The target is the Fic-like C-terminal domain-containing protein from Acinetobacter (Fic stands for filamentation induced by cAMP), possibly just one domain of it: MILDAILSSTDTAQDSGHATAQAGDHVQRLISAMKQGDYTFAELMQLVGLTHRATFQKNYLNPAIEAGSIQRTIPDKPKSPKQKYRLKR

The starting design is a 93-residue minibinder: SYQDELEKFLELLEKAISNEKDPKIKKKLDEIYKNADRPFIEKGQEEEEFYRRIREAVIKTKRLLKEFFRENPQVLYPEDAEAYRELLKLINQ

Co-folded model of the target and the binder:
């Protein structure tokens, strides 16, 4: 009862759970649309049908990079105009 | 840097557009947004040309927003006009 109760009782923070689940859903949508190869920022936006740059970065790209699913091709210059993004194995 | 400033303009414009209910105002904001975003969607440019276009986009965005606020001062009146007030602060830097 003790270990089982701990796992089942910790998932009731609905607002936090919703934000985390939405971020996971957005990340999964982005990753599922990607193939192997390098994408520009704009190409990634097109894959998920977004037109607002900051919204895409906050809700899709940054969470995907933080989760380790996507990597930058030029990580030491994150704002480089030559920056591209690829799936991380 | 000019790129950080332009990205902040885009962020604030997105918030303003998302909250704006008047379709005529929203359309004007959409046009300003598209002009500000142009350097980021152009392909094949060299780094020096990219930074020049970013600087030009900052200058043009400030000009267009100054005209926007002159023509539409009422957007600043509501207590919840945070995105507009932040935009006004940014154009005066």
């Amino acid at each position: 009862m003790i270990l089982d109760a701990i796992l089942s009782s910790t998932d009731t923070a609905q607002d936090s759970g919703h934000a985390t689940a939405q971020a996971g859903d957005h990340v999964q949508r982005l990753i599922s649309a990607m193939k192997q190869g390098d994408y520009t920022f704009a190409e990634l936006m097109q894959l998920v049908g977004l037109t607002h740059r900051a919204t895409f970065q906050k809700n899709y790209l940054n969470p995907a990079i933080e989760a380790g699913s996507i990597q930058r091709t030029i990580p030491d210059k994150p704002k480089s105009p030559k920056q591209k993004y690829r799936l991380k194995r | 840097s000019y790129q950080d400033e332009l990205e902040k303009f885009l962020e604030l414009l997105e918030k303003a557009i998302s909250n704006e209910k008047d379709p005529k105002i929203k359309k004007k904001l959409d046009e300003i947004y598209k002009n500000a975003d142009r350097p980021f969607i152009e392909k094949g440019q060299e780094e020096e040309e990219f930074y020049r276009r970013i600087r030009e986009a900052v200058i043009k965005t400030k000009r267009l927003l100054k005209e926007f606020f002159r023509e539409n001062p009422q957007v600043l009146y509501p207590e919840d006009a945070e995105a507009y007030r932040e935009l006004l602060k940014l154009i005066n830097q």

The site combines a helical stretch of the target, R53 to T55, with the loop residues H52, K79 and P81. The binder's first helix sets Q3, D4 and E7 beside K79, E11 against A54, and E14 against H52 to T55. Its second helix brings Y33, D37 and F40 to R53, while E47 and F50 on the third meet P81. All structures and outcomes here are computed predictions of binding, not measurements.

## Candidate 1

Q3→E/E11→N/F40→W ranks far worse than the starting design, which is the initial running best. Q3 hydrogen-bonds to the backbone of target K79, E11 rests on A54, and F40 lies against R53. Glutamate lacks glutamine's hydrogen-bond donor and tryptophan needs more room, but without a reliable modelled complex the cause stays open.

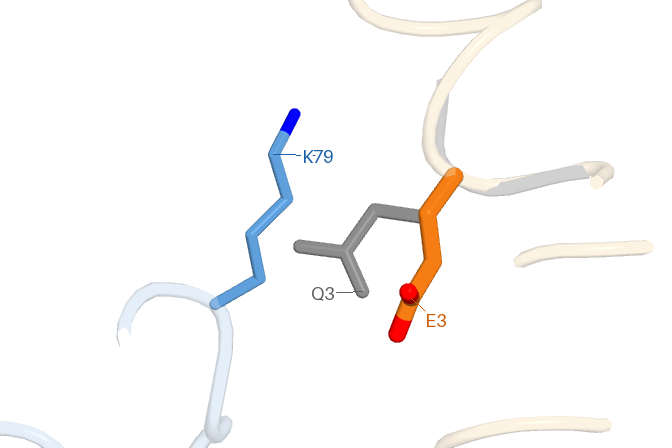
Q3→E near target K79, overlaid on the earlier pose, with the old side chain gray, the new one orange and target residues blue. These views use one predicted model apiece and draw its polar contacts as dashes; the description keeps to bonds found in a majority of the models.

## Candidate 2

E7→R/F40→W/K43→L also ranks far worse, with no dependable placement. Arginine puts a positive charge where E7 pairs with target K79, which may be repulsive. The larger ring at 40 recurs, while the binder's loop residue K43 only grazes target E43.

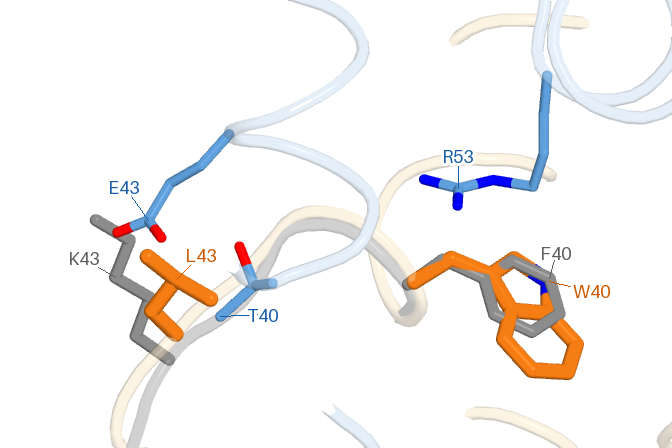
F40→W/K43→L overlaid on the earlier pose, with target T40, E43 and R53.

## Candidate 3

With D4→T/K15→Q, the design ranks far worse and its pose is uncertain. Neutral threonine cannot keep D4's salt bridge to target K79. That is the likelier cause, since K15 has no lasting target contact.

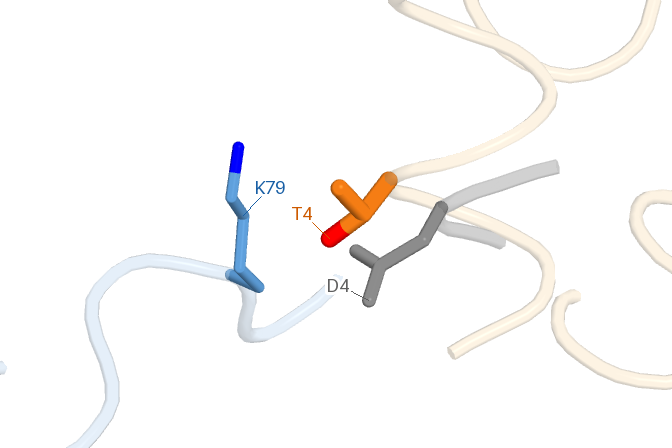
D4→T beside target K79.

## Candidate 4

D4→E/I41→L ranks far worse, leaving no trustworthy complex. Both changes are conservative: glutamate keeps the charge facing target K79, and I41 only brushes R53. Side-chain length or shape may matter, but the contacts do not explain so large a drop.

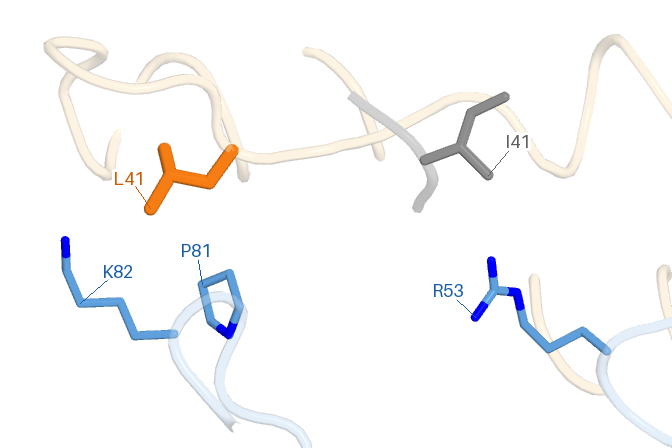
I41→L overlaid on the earlier pose, with target R53, P81 and K82.

## Candidate 5

The pair E7→D/E14→L ranks far worse, and the binder has no secure placement. E14 hydrogen-bonds to the target backbone at R53, A54 and T55, and to T55's side chain. Leucine's side chain can make none of these bonds, and aspartate shortens the reach toward K79.

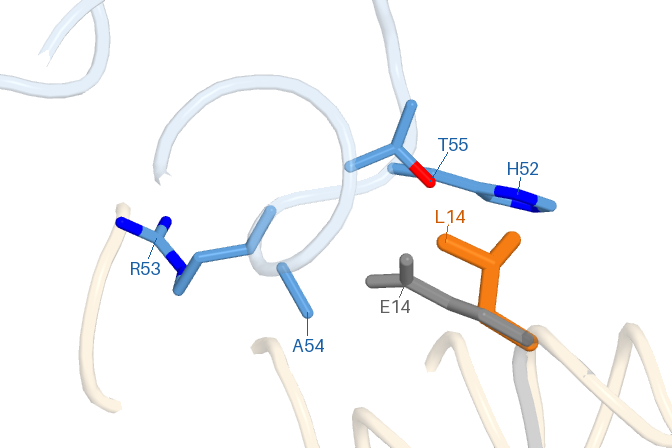
E14→L overlaid on the earlier pose, with target H52 to T55.

## Candidate 6

E7→S/E14→T likewise ranks far worse, without a reliable pose. Both replacements are polar, but short and uncharged. Hydroxyl groups probably cannot stand in for carboxylates that reach target K79 and the R53 to T55 backbone.

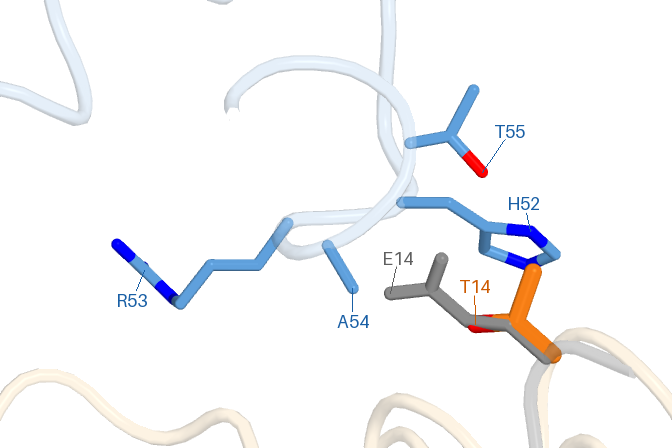
E14→T overlaid on the earlier pose, with target H52 to T55.

## Candidate 7

Y33→P/F40→Q/F50→Y ranks far worse, and its placement is unresolved. Y33 leans on target H52 and hydrogen-bonds to R53's backbone; proline loses the hydroxyl and may bend the second helix. Glutamine removes the ring against R53, while tyrosine retains one where F50 meets P81.

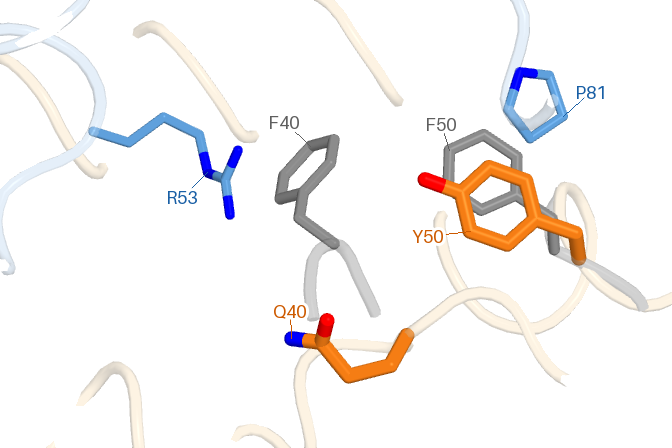
F40→Q/F50→Y overlaid on the earlier pose, with target R53 and P81.

## Candidate 8

The design carrying I17→T/Y51→W ranks far worse and gives no credible complex. I17 and Y51 only skim target H52 and P81, respectively. These light contacts do not account for the result, though disturbed packing within the binder might.

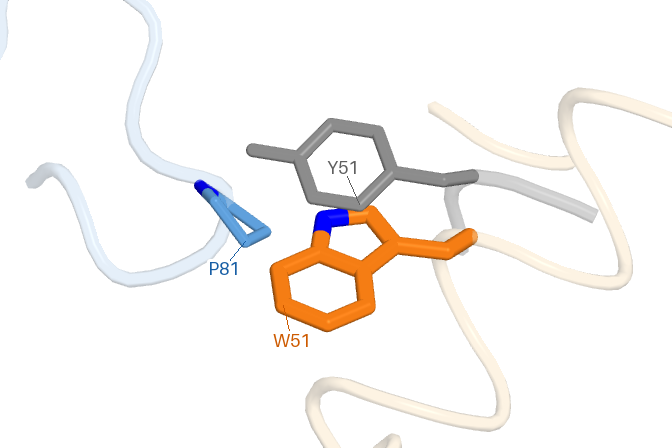
Y51→W near target P81.

## Candidate 9

I41→T/F50→L ranks far worse, its pose again in doubt. Leucine removes the aromatic face that F50 offers target P81, a favorable kind of partner for proline. Threonine also makes the position bordering R53 more polar, so the effects cannot be separated.

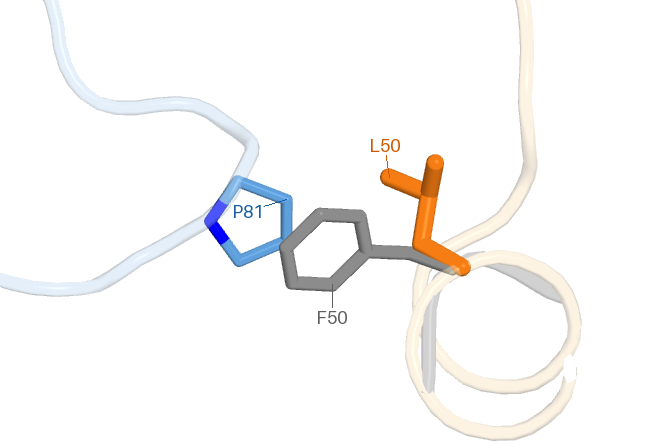
F50→L overlaid on the earlier pose, with target P81.

## Candidate 10

Q3→E/D37→L/E47→S ranks far worse, with no convincing placement. It gives up the amide that bonds to target K79's backbone, the salt bridge to R53, and a long side chain against P81. Any of these could contribute.

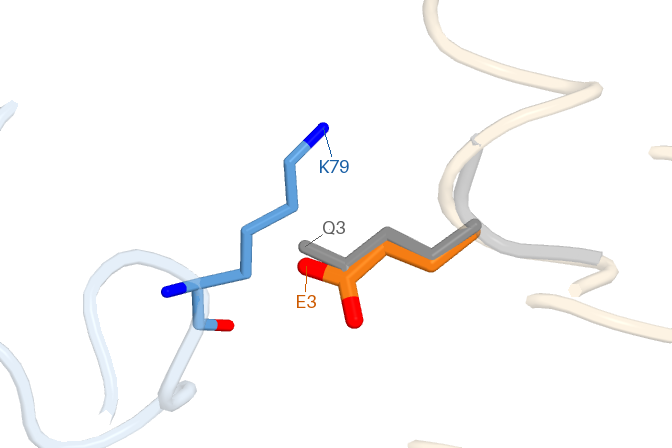
Q3→E overlaid on the earlier pose, with target K79.

## Candidate 11

With E14→V/Y33→Q, the binder ranks far worse and lacks a dependable pose. Both original residues contact target H52 and hydrogen-bond to R53's backbone. Losing the carboxylate and the ring together plausibly undermines this patch from both helices.

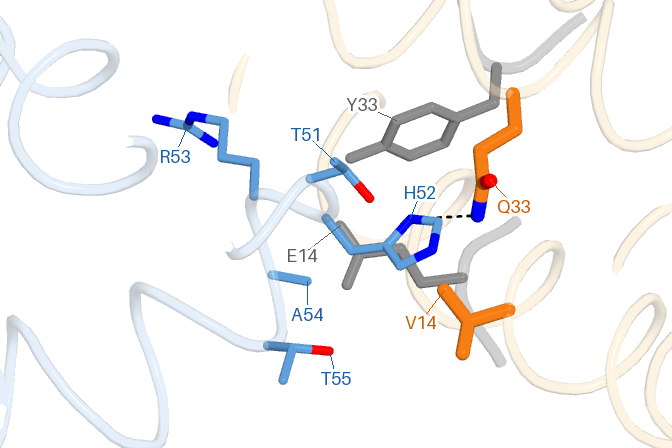
E14→V/Y33→Q with target T51 to T55.

## Candidate 12

I41→Y/F50→Y/R53→K ranks about level with the running best. Y41 reaches target A42 and M45, Y50 keeps the contact with P81, and the binder's own position 53 still makes no steady contact. The pose shifts and D37 loses its salt bridge to target R53, perhaps offsetting the new packing. The starting design stays.

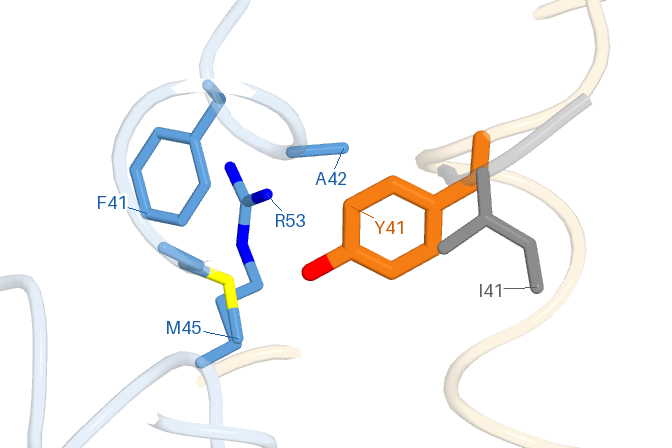
I41→Y with target F41, A42, M45 and R53.

## Candidate 13

R38→K/K43→P ranks better, and both changes are carried forward. Neither residue at 38 engages the target steadily, and position 43 trades a glancing contact with target E43 for one with P81. Proline may stiffen the loop between the binder's second and third helices, but the contacts alone do not explain the gain.

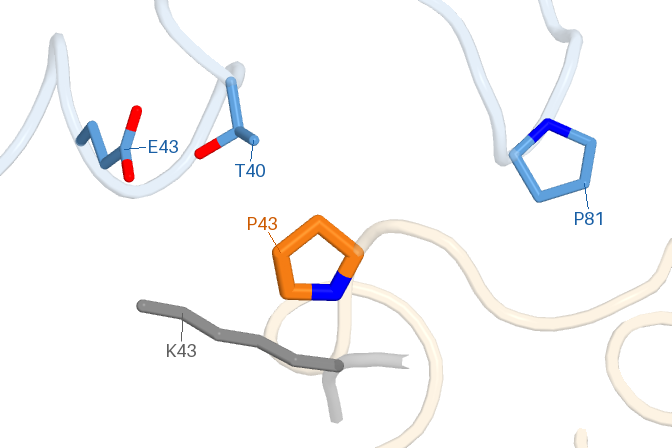
K43→P with target T40, E43 and P81.

## Candidate 14

Q3→Y/E5→F/D37→N ranks better than candidate 13 and becomes the running best. Y3 still lies against target K79, but its hydrogen bond now goes to R53. E7 also switches its salt bridge from K79 to R53, while N37 gives up the old pairing and only grazes that arginine. Position 5 has no steady contact before or after. Holding R53 from the first helix may be the advantage, though no change is tested alone.

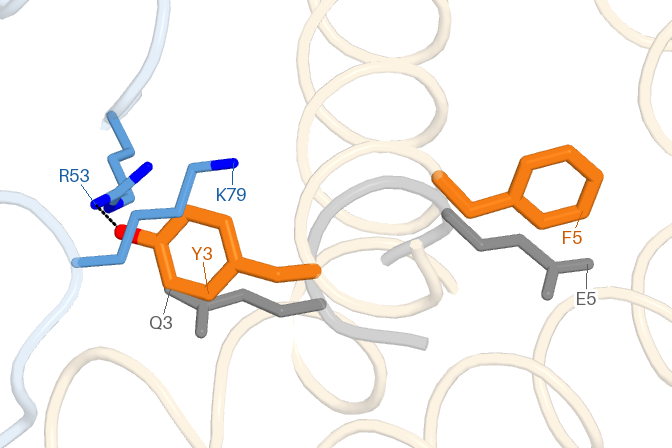
Q3→Y/E5→F with target R53 and K79.

## Candidate 15

E11→R/I17→R/F40→H ranks far worse than candidate 14, with no reliable complex. Arginines replace residues resting on target A54 and H52, adding positive charge near an already basic site. Histidine also offers R53 a smaller, more polar ring than phenylalanine.

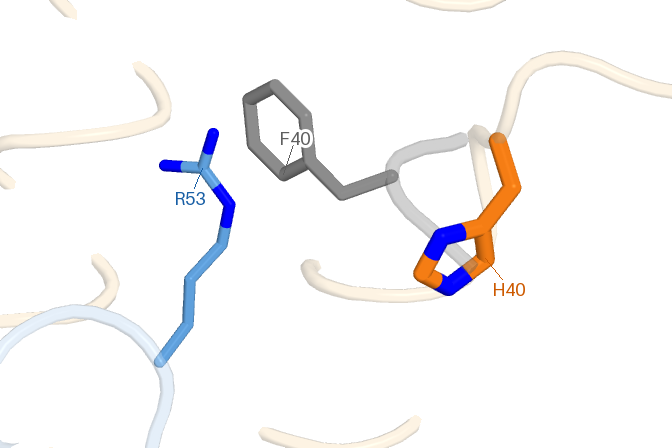
F40→H overlaid on the earlier pose, with target R53.

## Candidate 16

E7→G/Q45→H ranks far worse. Glycine removes the salt bridge to target R53, and Y3's hydrogen bond to that arginine disappears too. Loop position 45 skims P81 and K82 with either side chain. This points to the change at 7, suggesting that glutamate holds R53 where Y3 can reach it.

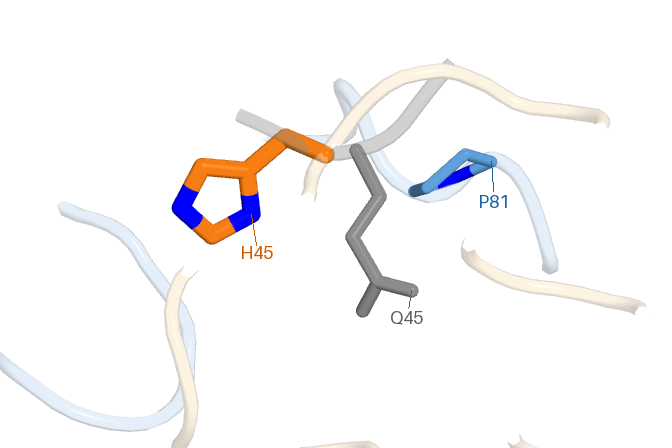
Q45→H near target P81.

## Candidate 17

The combination E7→N/E14→Y ranks far worse, its placement uncertain. Asparagine cannot form a salt bridge with target R53, and tyrosine's bulky ring is unlikely to reproduce E14's hydrogen bonds along R53 to T55.

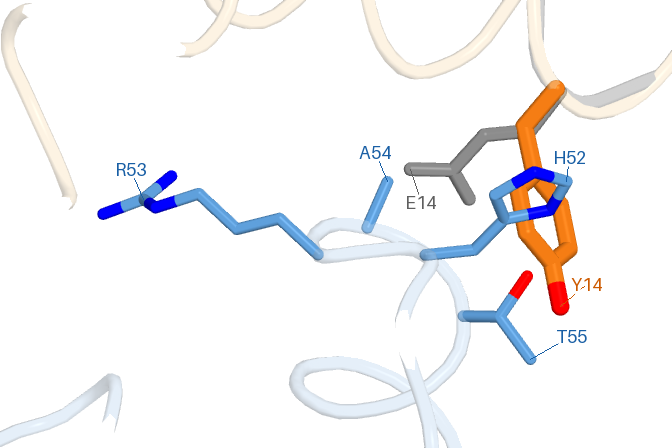
E14→Y overlaid on the earlier pose, with target H52 to T55.

## Candidate 18

E11→F/E14→T/E46→W ranks far worse, without a trustworthy pose. The design loses acids that rest on target A54, bond to the neighboring backbone, and pair with K82 from the binder's loop. Neutral replacements probably complement this basic surface less well.

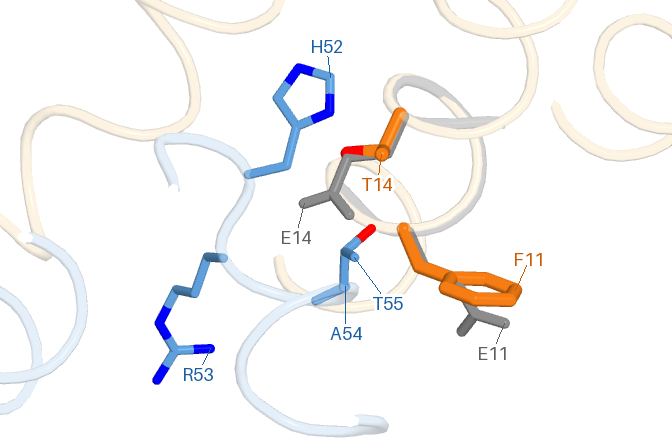
E11→F/E14→T overlaid on the earlier pose, with target H52 to T55.

## The final design

Candidate 14 is the best overall, carrying Q3→Y/E5→F/D37→N/R38→K/K43→P. It ranks far better than the start, with a confidently predicted interface: SYYDFLEKFLELLEKAISNEKDPKIKKKLDEIYKNANKPFIEPGQEEEEFYRRIREAVIKTKRLLKEFFRENPQVLYPEDAEAYRELLKLINQ

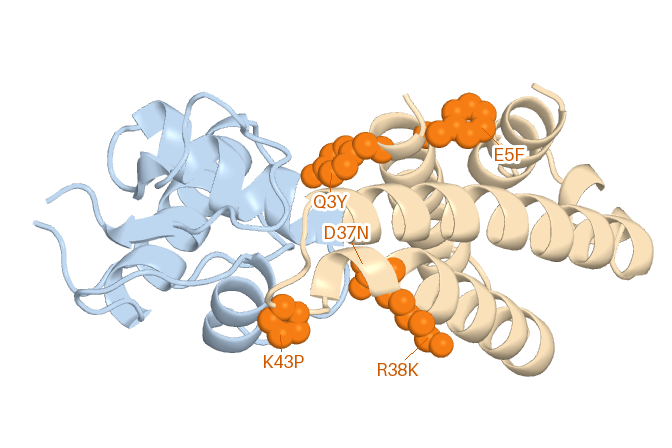
The final complex, with the target pale blue, the binder pale orange and the changed side chains as orange spheres.

The predictions favor a binder that meets this target's basic residues and exposed backbone with well-placed acids. E14 bonds along target R53 to T55, E7 pairs with R53, D4 with K79, and E46 with K82. D37's salt bridge appears dispensable when Y3 and E7 engage R53.

Aromatic and other packing contacts complete the favored interface: binder Y3 against target K79, Y33 and I17 against H52, F40 against R53, E11 against A54, and E47 and F50 against P81. Tyrosine appears tolerated at 50, and proline at 43 accompanies a gain.

The predictions discourage replacing E7, E14 or D4, even with another acid at 4 or 7. They also weigh against altering E11, Y33 or F40, or adding arginines facing the site. Because every candidate combines changes, these preferences are inferences from recurring patterns.